Substitutions in a nanobody against an Alcaligenaceae histidine kinase

The surface that the nanobody covered in the models was a set of beta strands, their adjoining loops and a short stretch of helix, on a histidine kinase from Alcaligenaceae. The target sequence may represent only one domain of that protein.

Target sequence: MSNLTPLAALYQSVVQEELGLVARVDDDGDVLFRHPDLGTMFFSLSESDPEFMRLVYPSFVDANELGVTRLQLLEVVNAVNHGCKAVKLSVQAASGPTAGRVSASIESFVAAPDKLPAPELLRAIVARCVSAIRHSAGQVLKDALELSQGAAKPAK

Starting nanobody: QVQLVETGGGLVQPGGSLRLSCTASGFSGIPRFLNWVRQAPGKGLEWLSGIFLSFGDTYYADSVKGRFTISRDNAKNTLYLQMNSLQPDDTAVYFCAKAGKGSWPHAFDVSYMAYWGQGTQVTVSS

Modelled complex:
Amino acid sequence: MSNLTPLAALYQSVVQEELGLVARVDDDGDVLFRHPDLGTMFFSLSESDPEFMRLVYPSFVDANELGVTRLQLLEVVNAVNHGCKAVKLSVQAASGPTAGRVSASIESFVAAPDKLPAPELLRAIVARCVSAIRHSAGQVLKDALELSQGAAKPAK
Amino acid sequence: QVQLVETGGGLVQPGGSLRLSCTASGFSGIPRFLNWVRQAPGKGLEWLSGIFLSFGDTYYADSVKGRFTISRDNAKNTLYLQMNSLQPDDTAVYFCAKAGKGSWPHAFDVSYMAYWGQGTQVTVSS
């Protein structure tokens, strides 16, 4: 399996052209780039599902960094998911060394089955997808900070 | 064939320092997310640190509290773990590990690690 497929090349070119960022293809065929404010993000790609776009902002924060409990973080994440468009936020499982880490993603069909997305479609949406993730991640940080500072803490 | 090979373990006194290395080979593409994980005697696997090799973003477990520093040398496909202020409860077998393709967002979850080195023993004892 080649790591530089037409699919990966398409996403790499879109990131470089539209976001003005260096984009690299890794050994899984994913397209990674580093956002100046957010850090590393990537497109998770599969040749068997070329029509499916998945933009990921992985593991950007955990409950301990925010000064909240896991339950508080889950409630914040759920509220942000409810109130924001496009973005899916998730908190990793309670156990293990990565417990409580939050990731954000946008996942959507952007082409007909088994077809590469049109370059002009991807160019039209990629900056908006990144902005949506930045907004939702920012809202998690803001809301959790307000909670950790004692504003309306639950009795339990 | 993908291989991860750890070196640099040994015996060190409390308060001492040690640098572990992990050499990666057989991967078909640009550097990926690699991890350090340890297993103390009679205990479960504990994720310690991870790095995105392409851009160098680093992540740490709270338990290593700025005492450990992960780094890489992409030209040599080598990952490092600098361990300072070592204490007896840092005694463990230390592993280099990578999650399987498509297993993100679980990249830090030891149950999703698909590639493991043989491990290197670190013993902190006076």
């Amino acid at each position: 399996m080649s790591n530089l497929t037409p699919l990966a090349a398409l996403y790499q070119s879109v990131v470089q052209e539209e976001l003005g960022l260096v984009a690299r293809v890794d050994d899984d065929g994913d397209v990674l780039f580093r956002h100046p404010d957010l850090g590393t993000m990537f497109f998770s790609l599969s040749e068997s599902d070329p029509e499916f776009m998945r933009l990921v902002y992985p593991s950007f924060v955990d409950a301990n960094e925010l000064g909240v409990t896991r339950l508080q973080l889950l409630e914040v994440v759920n509220a942000v998911n409810h109130g924001c468009k496009a973005v899916k936020l998730s908190v990793q499982a309670a156990s293990g060394p990565t417990a409580g880490r939050v990731s954000a993603s946008i996942e959507s069909f952007v082409a007909a089955p088994d077809k590469l997305p049109a370059p002009e479609l991807l160019r039209a949406i990629v900056a908006r997808c990144v902005s949506a993730i930045r907004h939702s991640a920012g809202q998690v940080l803001k809301d959790a900070l307000e909670l950790s500072q004692g504003a309306a803490k639950p009795a339990k | 064939q993908v291989q991860l090979v750890e070196t640099g373990g040994g015996l060190v006194q409390p308060g001492g320092s040690l640098r572990l290395s992990c050499t990666a080979s057989g991967f078909s593409g640009i550097p990926r997310f690699l991890n350090w994980v340890r297993q103390a005697p009679g205990k479960g696997l504990e994720w310690l640190s991870g790095i995105f090799l392409s851009f160098g973003d680093t992540y740490y477990a709270d338990s290593v509290k700025g005492r450990f520093t992960i780094s890489r040398d992409n030209a040599k496909n080598t990952l490092y773990l600098q361990m300072n202020s070592l204490q007896p409860d840092d005694t463990a077998v230390y592993f280099c590990a990578k999650a399987g393709k498509g297993s993100w967002p679980h990249a830090f979850d030891v149950s999703y690690m698909a590639y493991w080195g043989q491990g290197t023993q670190v013993t902190v004892s006076s």

All structures and outcomes here came from computation, and none was measured in an experiment. Residues are numbered sequentially along each chain, not by an antibody scheme. Each round altered the best design so far, called the incumbent, and was compared with it. The substitutions lay in the nanobody's binding loops, CDR1, CDR2 and CDR3.

Round 1 changed Ile30 to Val in CDR1, and the modelled interaction stayed about the same. Valine is also branched and nonpolar, with one carbon fewer. Neither design could be placed reliably on the target, so no contacts could be compared, and the start remained the incumbent.

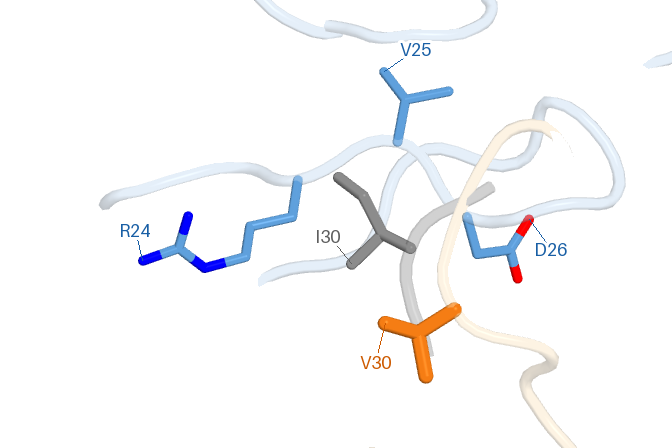
Ile30 to Val, with the old side chain in gray, the new one in orange, and target residues Arg24, Val25 and Asp26 in blue. Only one of the repeated predictions is pictured each time, with dashes for its possible hydrogen bonds; the text goes by what most predictions agree on, which may be fewer bonds.

In round 2, Trp104 to Glu in CDR3 weakened the modelled interaction. A large aromatic group gave way to a smaller, negatively charged one, but the nanobody's position was too uncertain to show why that hurt.

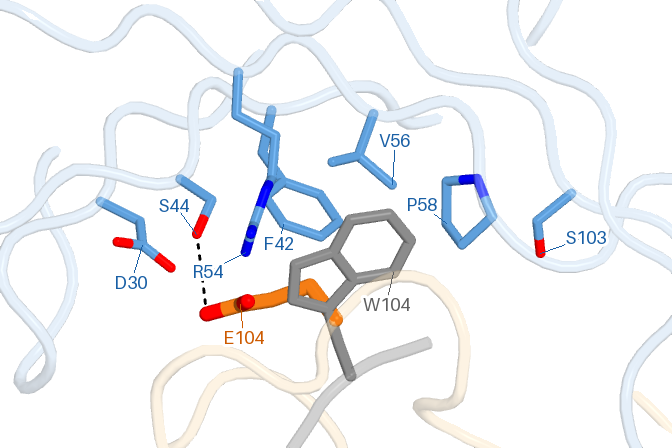
Trp104 to Glu, near the target's Phe42, Ser44, Arg54 and Val56.

Round 3 combined Asp57 to Glu in CDR2 with Trp104 to Leu, and the modelled interaction came out weaker. With no dependable structure, the loss could not be assigned to either the longer acid or the smaller hydrophobic side chain.

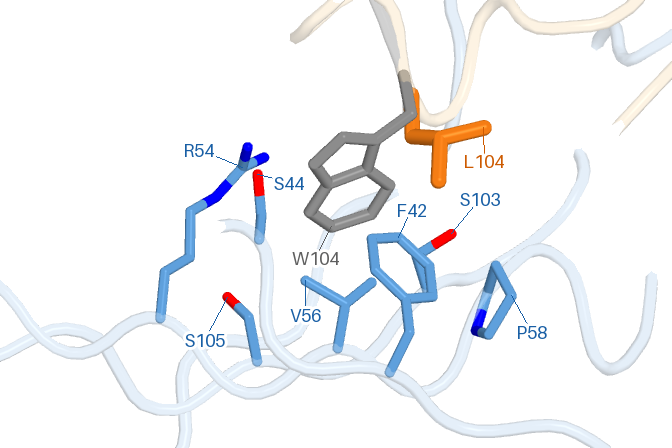
Trp104 to Leu, among target residues Phe42, Arg54, Val56 and Pro58.

Asp57 to His, in round 4, also gave a weaker modelled interaction. It replaced a negative charge with a bulkier, mostly neutral ring, again without a trustworthy complex to interpret.

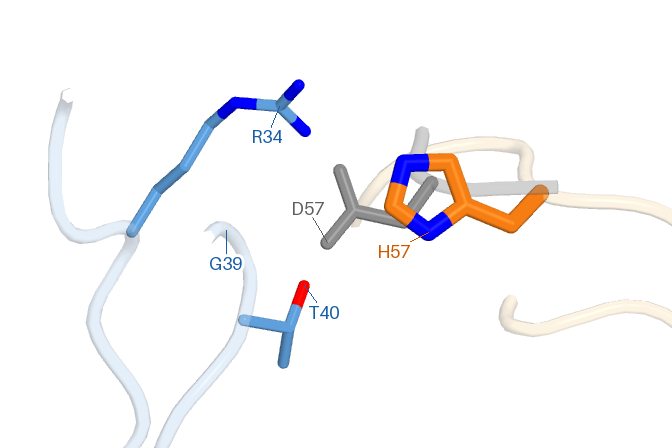
Asp57 to His, beside the target's Arg34, Gly39 and Thr40.

Round 5 tried Lys98 to Leu at the base of CDR3, and the modelled interaction weakened. A positive charge was removed, though the unsettled geometry left its role unclear.

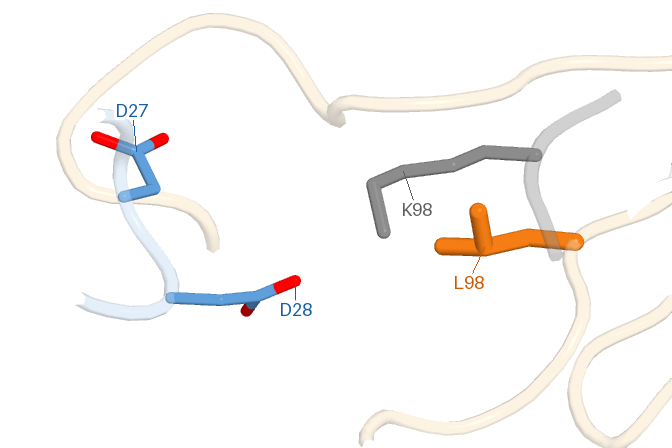
Lys98 to Leu, with the target's Asp27 and Asp28.

With Phe27 to Pro in CDR1, round 6 likewise weakened the modelled interaction. Proline removes the aromatic ring and constrains the backbone, but no reliable contacts distinguished those effects. The start was still the incumbent.

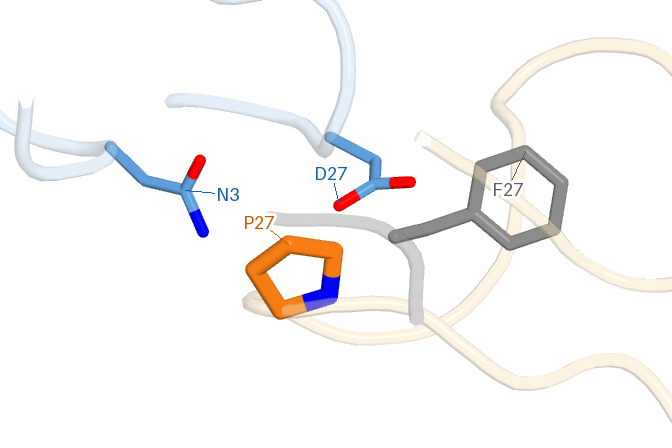
Phe27 to Pro near the target's Asn3 and Asp27, with the old binder superimposed on the new pose.

Round 7 changed Trp104 to Gly, and the modelled interaction became far stronger. The nanobody now took a well-defined position, with Gly104 only grazing the target's Phe42, Ser44, Arg54 and Val56. So little contact suggested an indirect benefit. Smaller size alone was a poor explanation, since glutamate and the leucine-containing pair had both lost ground. Having no side chain at all, or glycine's unusual backbone freedom, may have let CDR3 settle against the strands. This variant became the incumbent.

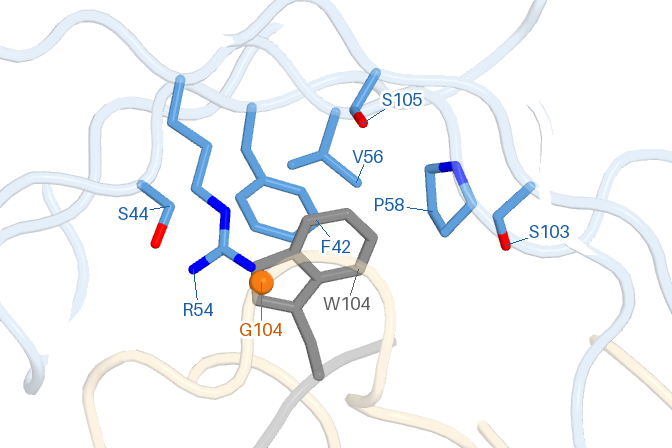
Trp104 to Gly, facing the target's Phe42, Ser44, Arg54 and Val56.

Round 8 paired Asp57 to Trp with Pro105 to His in CDR3, leaving the modelled interaction far weaker. In the incumbent, Asp57 formed a salt bridge, a close pairing of opposite charges, with the target's Arg34, and hydrogen-bonded to the backbone and side chain of target Thr40. Pro105 rested against target Val56. The variant no longer had a reliable placement. Disturbing both loops was a plausible cause, although their shares could not be separated.

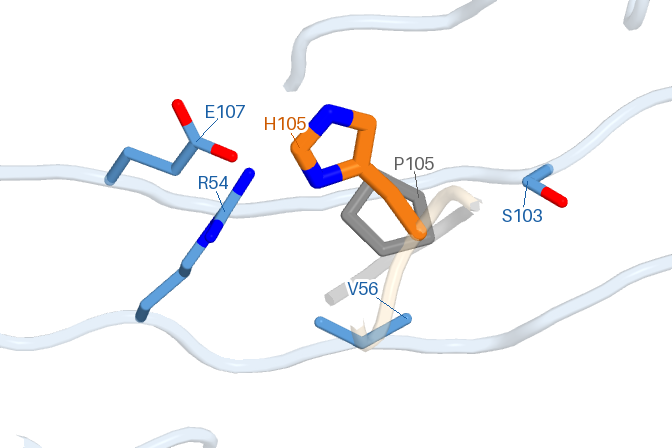
Pro105 to His near the target's Arg54, Val56, Ser103 and Glu107, with the variant superimposed on the earlier design's pose.

In round 9, Phe55 to Leu in CDR2 made the modelled interaction weaker. The phenylalanine had lain against the target's Arg24, Leu32, Phe33 and Arg34. Leucine touched Arg34 and Thr40 and made a backbone hydrogen bond to Arg34, but lost the rest of that patch. A broad ring probably covered it better, since even arginine offers a flat face and a hydrocarbon stem to lean on.

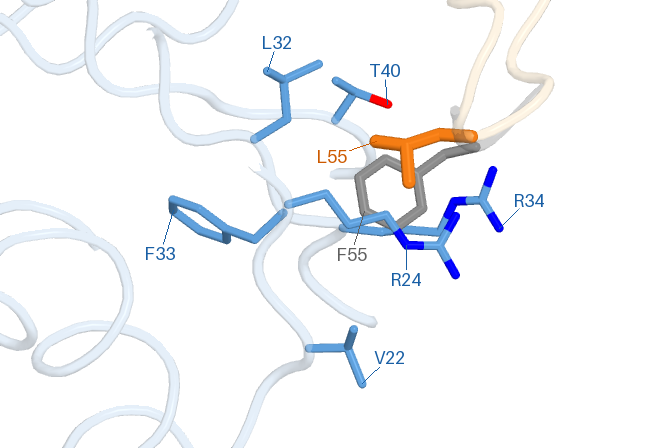
Phe55 to Leu, with target residues Arg24, Leu32, Phe33, Arg34 and Thr40.

Pro105 to Lys followed in round 10, and the modelled interaction lost strength. Proline's contact with target Val56 disappeared. The lysine hydrogen-bonded to the target's Ser90 and touched its Ser103, but also approached its Lys88. Repulsion between those positive charges, lost nonpolar contact or a looser loop may have outweighed the new bond.

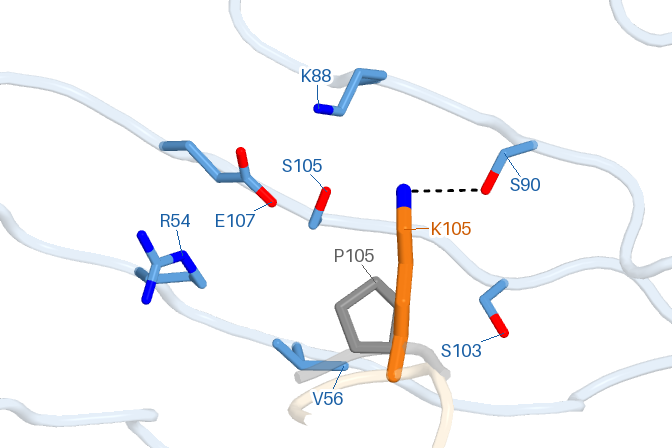
Pro105 to Lys, near the target's Val56, Lys88, Ser90 and Ser103.

Round 11 changed Arg32 to Lys in CDR1 and produced a far stronger modelled interaction. Both side chains lay against the target's Asp26 and Leu32 and formed salt bridges with its Asp26 and Asp30. Lysine added contact with target Phe42, while a backbone hydrogen bond to target Asp27 was lost. Its slimmer tip may have fitted better where acidic and nonpolar surfaces met, though these modest differences hardly explained so large a gain. Lys32 joined Gly104 in the incumbent.

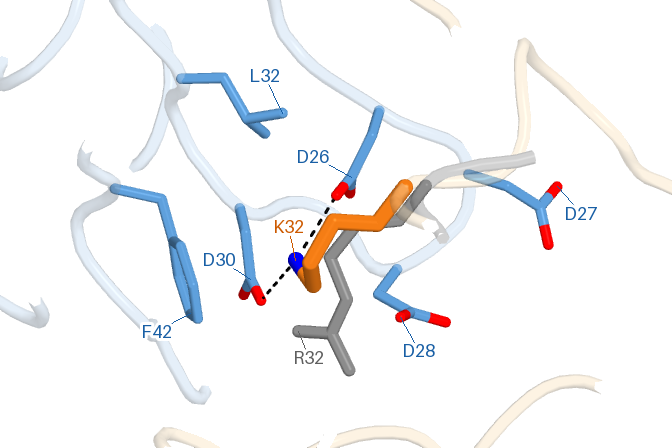
Arg32 to Lys, among the target's Asp26, Asp27, Asp30, Leu32 and Phe42.

Round 12 brought together Phe33 to Ala in CDR1 and Ala107 to Ile in CDR3, and the modelled interaction grew stronger. Position 33 had no consistent target contact before or after. Ala107 had none either, whereas isoleucine reached the target's Phe42 and Pro58. The nanobody's Asp109 also gained contact with target Gln92. Better coverage of nonpolar surface was a reasonable explanation, but neither substitution was tested alone. Both were carried forward.

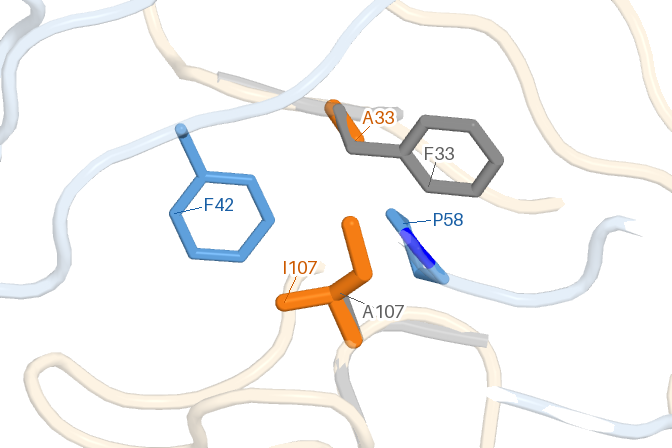
Ala107 to Ile and Phe33 to Ala, with the target's Phe42 and Pro58.

Tyr59 to Leu in CDR2, in round 13, left the modelled interaction essentially unchanged. Either side chain touched the target's Ser59, suggesting that the aromatic ring was dispensable there. The nanobody's Phe52 lost contact with target Leu32 and Phe42 at no evident net cost. The incumbent was kept.

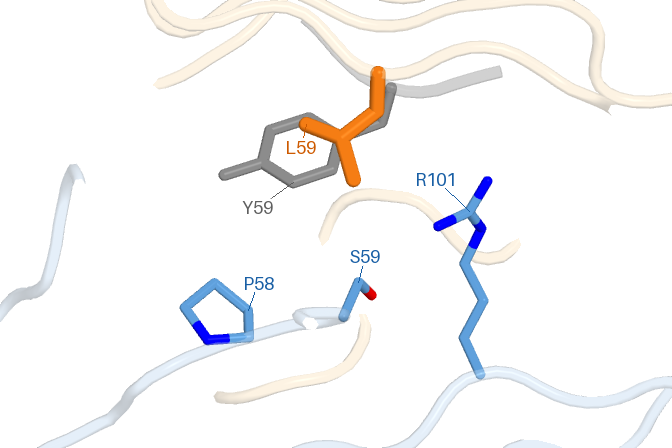
Tyr59 to Leu, beside the target's Pro58, Ser59 and Arg101.

Round 14 tried Ile30 to Thr, and the modelled interaction held about level, so isoleucine stayed. Both residues hydrogen-bonded through their backbone to the backbone of target Asp27. Such a bond needs no particular side chain, which could explain the tolerance for threonine and agreed with the earlier valine result.

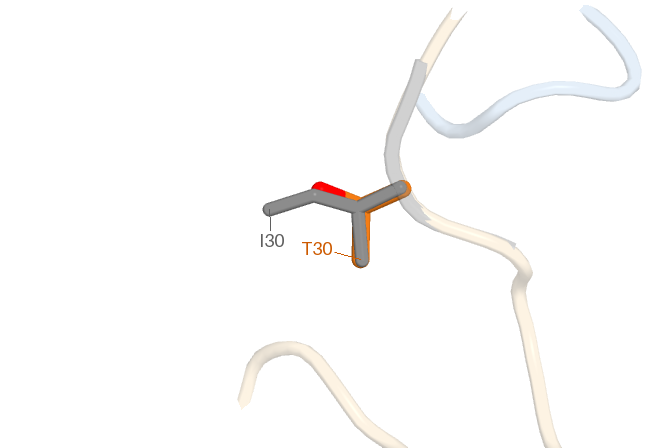
Ile30 to Thr, with no target residue near enough to be drawn.

In round 15, Asp57 to Asn together with Ser103 to Asp in CDR3 weakened the modelled interaction. Asparagine kept a hydrogen bond to target Thr40 but lost both the bond to its backbone and the salt bridge with target Arg34. The nanobody's Ser103 had brushed target Arg54, yet aspartate found no lasting partner despite its complementary charge. Tyr59 also lost contact with target Ser59. The missing charge at position 57 was a likely contributor, though this pair did not isolate it.

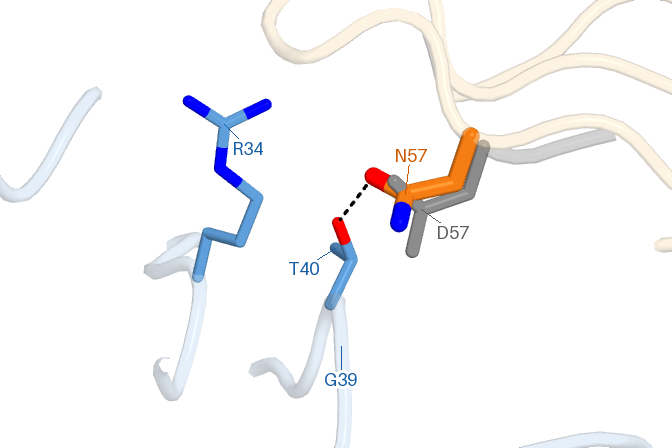
Asp57 to Asn, next to the target's Arg34, Gly39 and Thr40.

Round 16 changed Phe52 to Tyr in CDR2, with little effect on the modelled interaction. The ring still met the target's Leu32, Thr40 and Phe42 but no longer its Pro58, and the nanobody's Phe108 lost contact with target Ser59. The added hydroxyl appeared to be tolerated without contributing anything, and phenylalanine stayed.

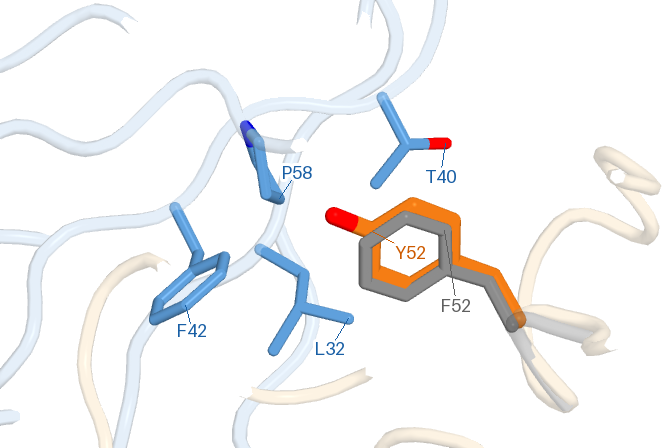
Phe52 to Tyr, against target residues Leu32, Thr40, Phe42 and Pro58.

After Phe27 to Lys in round 17, the modelled interaction was about as strong as before. Lysine preserved the contact with target Asp27, hydrogen-bonded to its backbone and formed a salt bridge with target Asp28. Meanwhile the nanobody's Ser28 and Gly29 lost their hydrogen bonds to Asp27. The gains and losses seemed to cancel, and the incumbent stood.

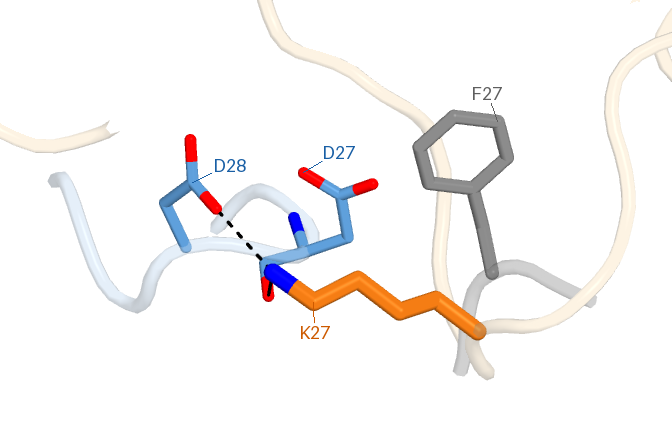
Phe27 to Lys, alongside the target's Asp27 and Asp28.

Round 18 combined Ser28 to Asp in CDR1 with Tyr59 to Arg, and the modelled interaction scarcely moved. The aspartate gave up serine's hydrogen bonds to target Asp27 and only skimmed that residue and Asp26, as might be expected of an acid among acids. Arginine kept the contact with target Ser59 and hydrogen-bonded to the target backbone at Pro58 and Ser59. Elsewhere, the nanobody's Lys32 gained a backbone hydrogen bond and its Lys98 a salt bridge, both with target Asp27, and its Asp57 settled against target Thr40. Against that, Gly29 lost its bond to target Asp27 and Phe52 its contact with target Leu32. These shifts may have offset one another, and neither substitution was kept.

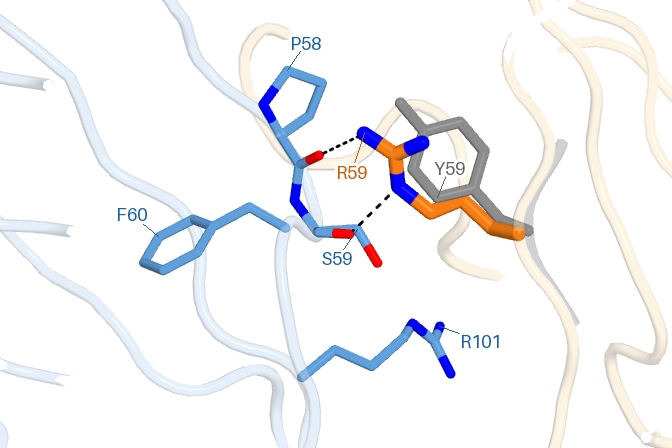
Tyr59 to Arg, near the target's Pro58, Ser59, Phe60 and Arg101.

The best design overall was the incumbent from round 12, carrying Arg32 to Lys, Phe33 to Ala, Trp104 to Gly and Ala107 to Ile. Its modelled interaction was far stronger than that of the start, and its interface was predicted with confidence.

Final nanobody: QVQLVETGGGLVQPGGSLRLSCTASGFSGIPKALNWVRQAPGKGLEWLSGIFLSFGDTYYADSVKGRFTISRDNAKNTLYLQMNSLQPDDTAVYFCAKAGKGSGPHIFDVSYMAYWGQGTQVTVSS

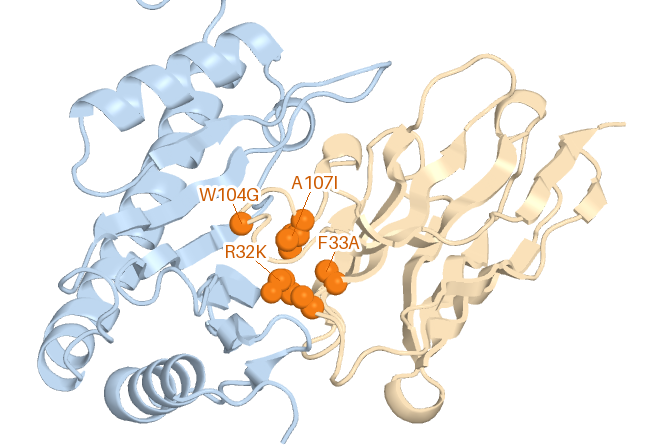
The whole final complex, with the target in pale blue, the nanobody in pale orange, and side chains that differ from the start as orange spheres.

Overall, the predictions favored a binder that met the target's acidic stretch with positive charge. Lys32 paired with target Asp26, Asp28 and Asp30 and did much better than arginine, while Lys98 paired with target Asp28. The backbone of binder residues 28 to 30 hydrogen-bonded to target Asp27. Opposite the target's Arg34 and Thr40, the preference was for a short acid, Asp57. Every variant that replaced it fared worse, although only histidine was tested alone.

Over the strands, the predictions favored aromatic rings at binder positions 52 and 55, glycine at 104 and proline at 105. They also favored isoleucine at 107, against the target's Phe42 and Pro58, at least in combination with alanine at 33. Positions 30 and 59 tolerated the alternatives tried, and position 27 accepted lysine. The choices to avoid, according to the models, were tryptophan or glutamate at 104, lysine at 105 near the target's Lys88, leucine at 55 or 98, proline at 27, and loss of the aspartate at 57.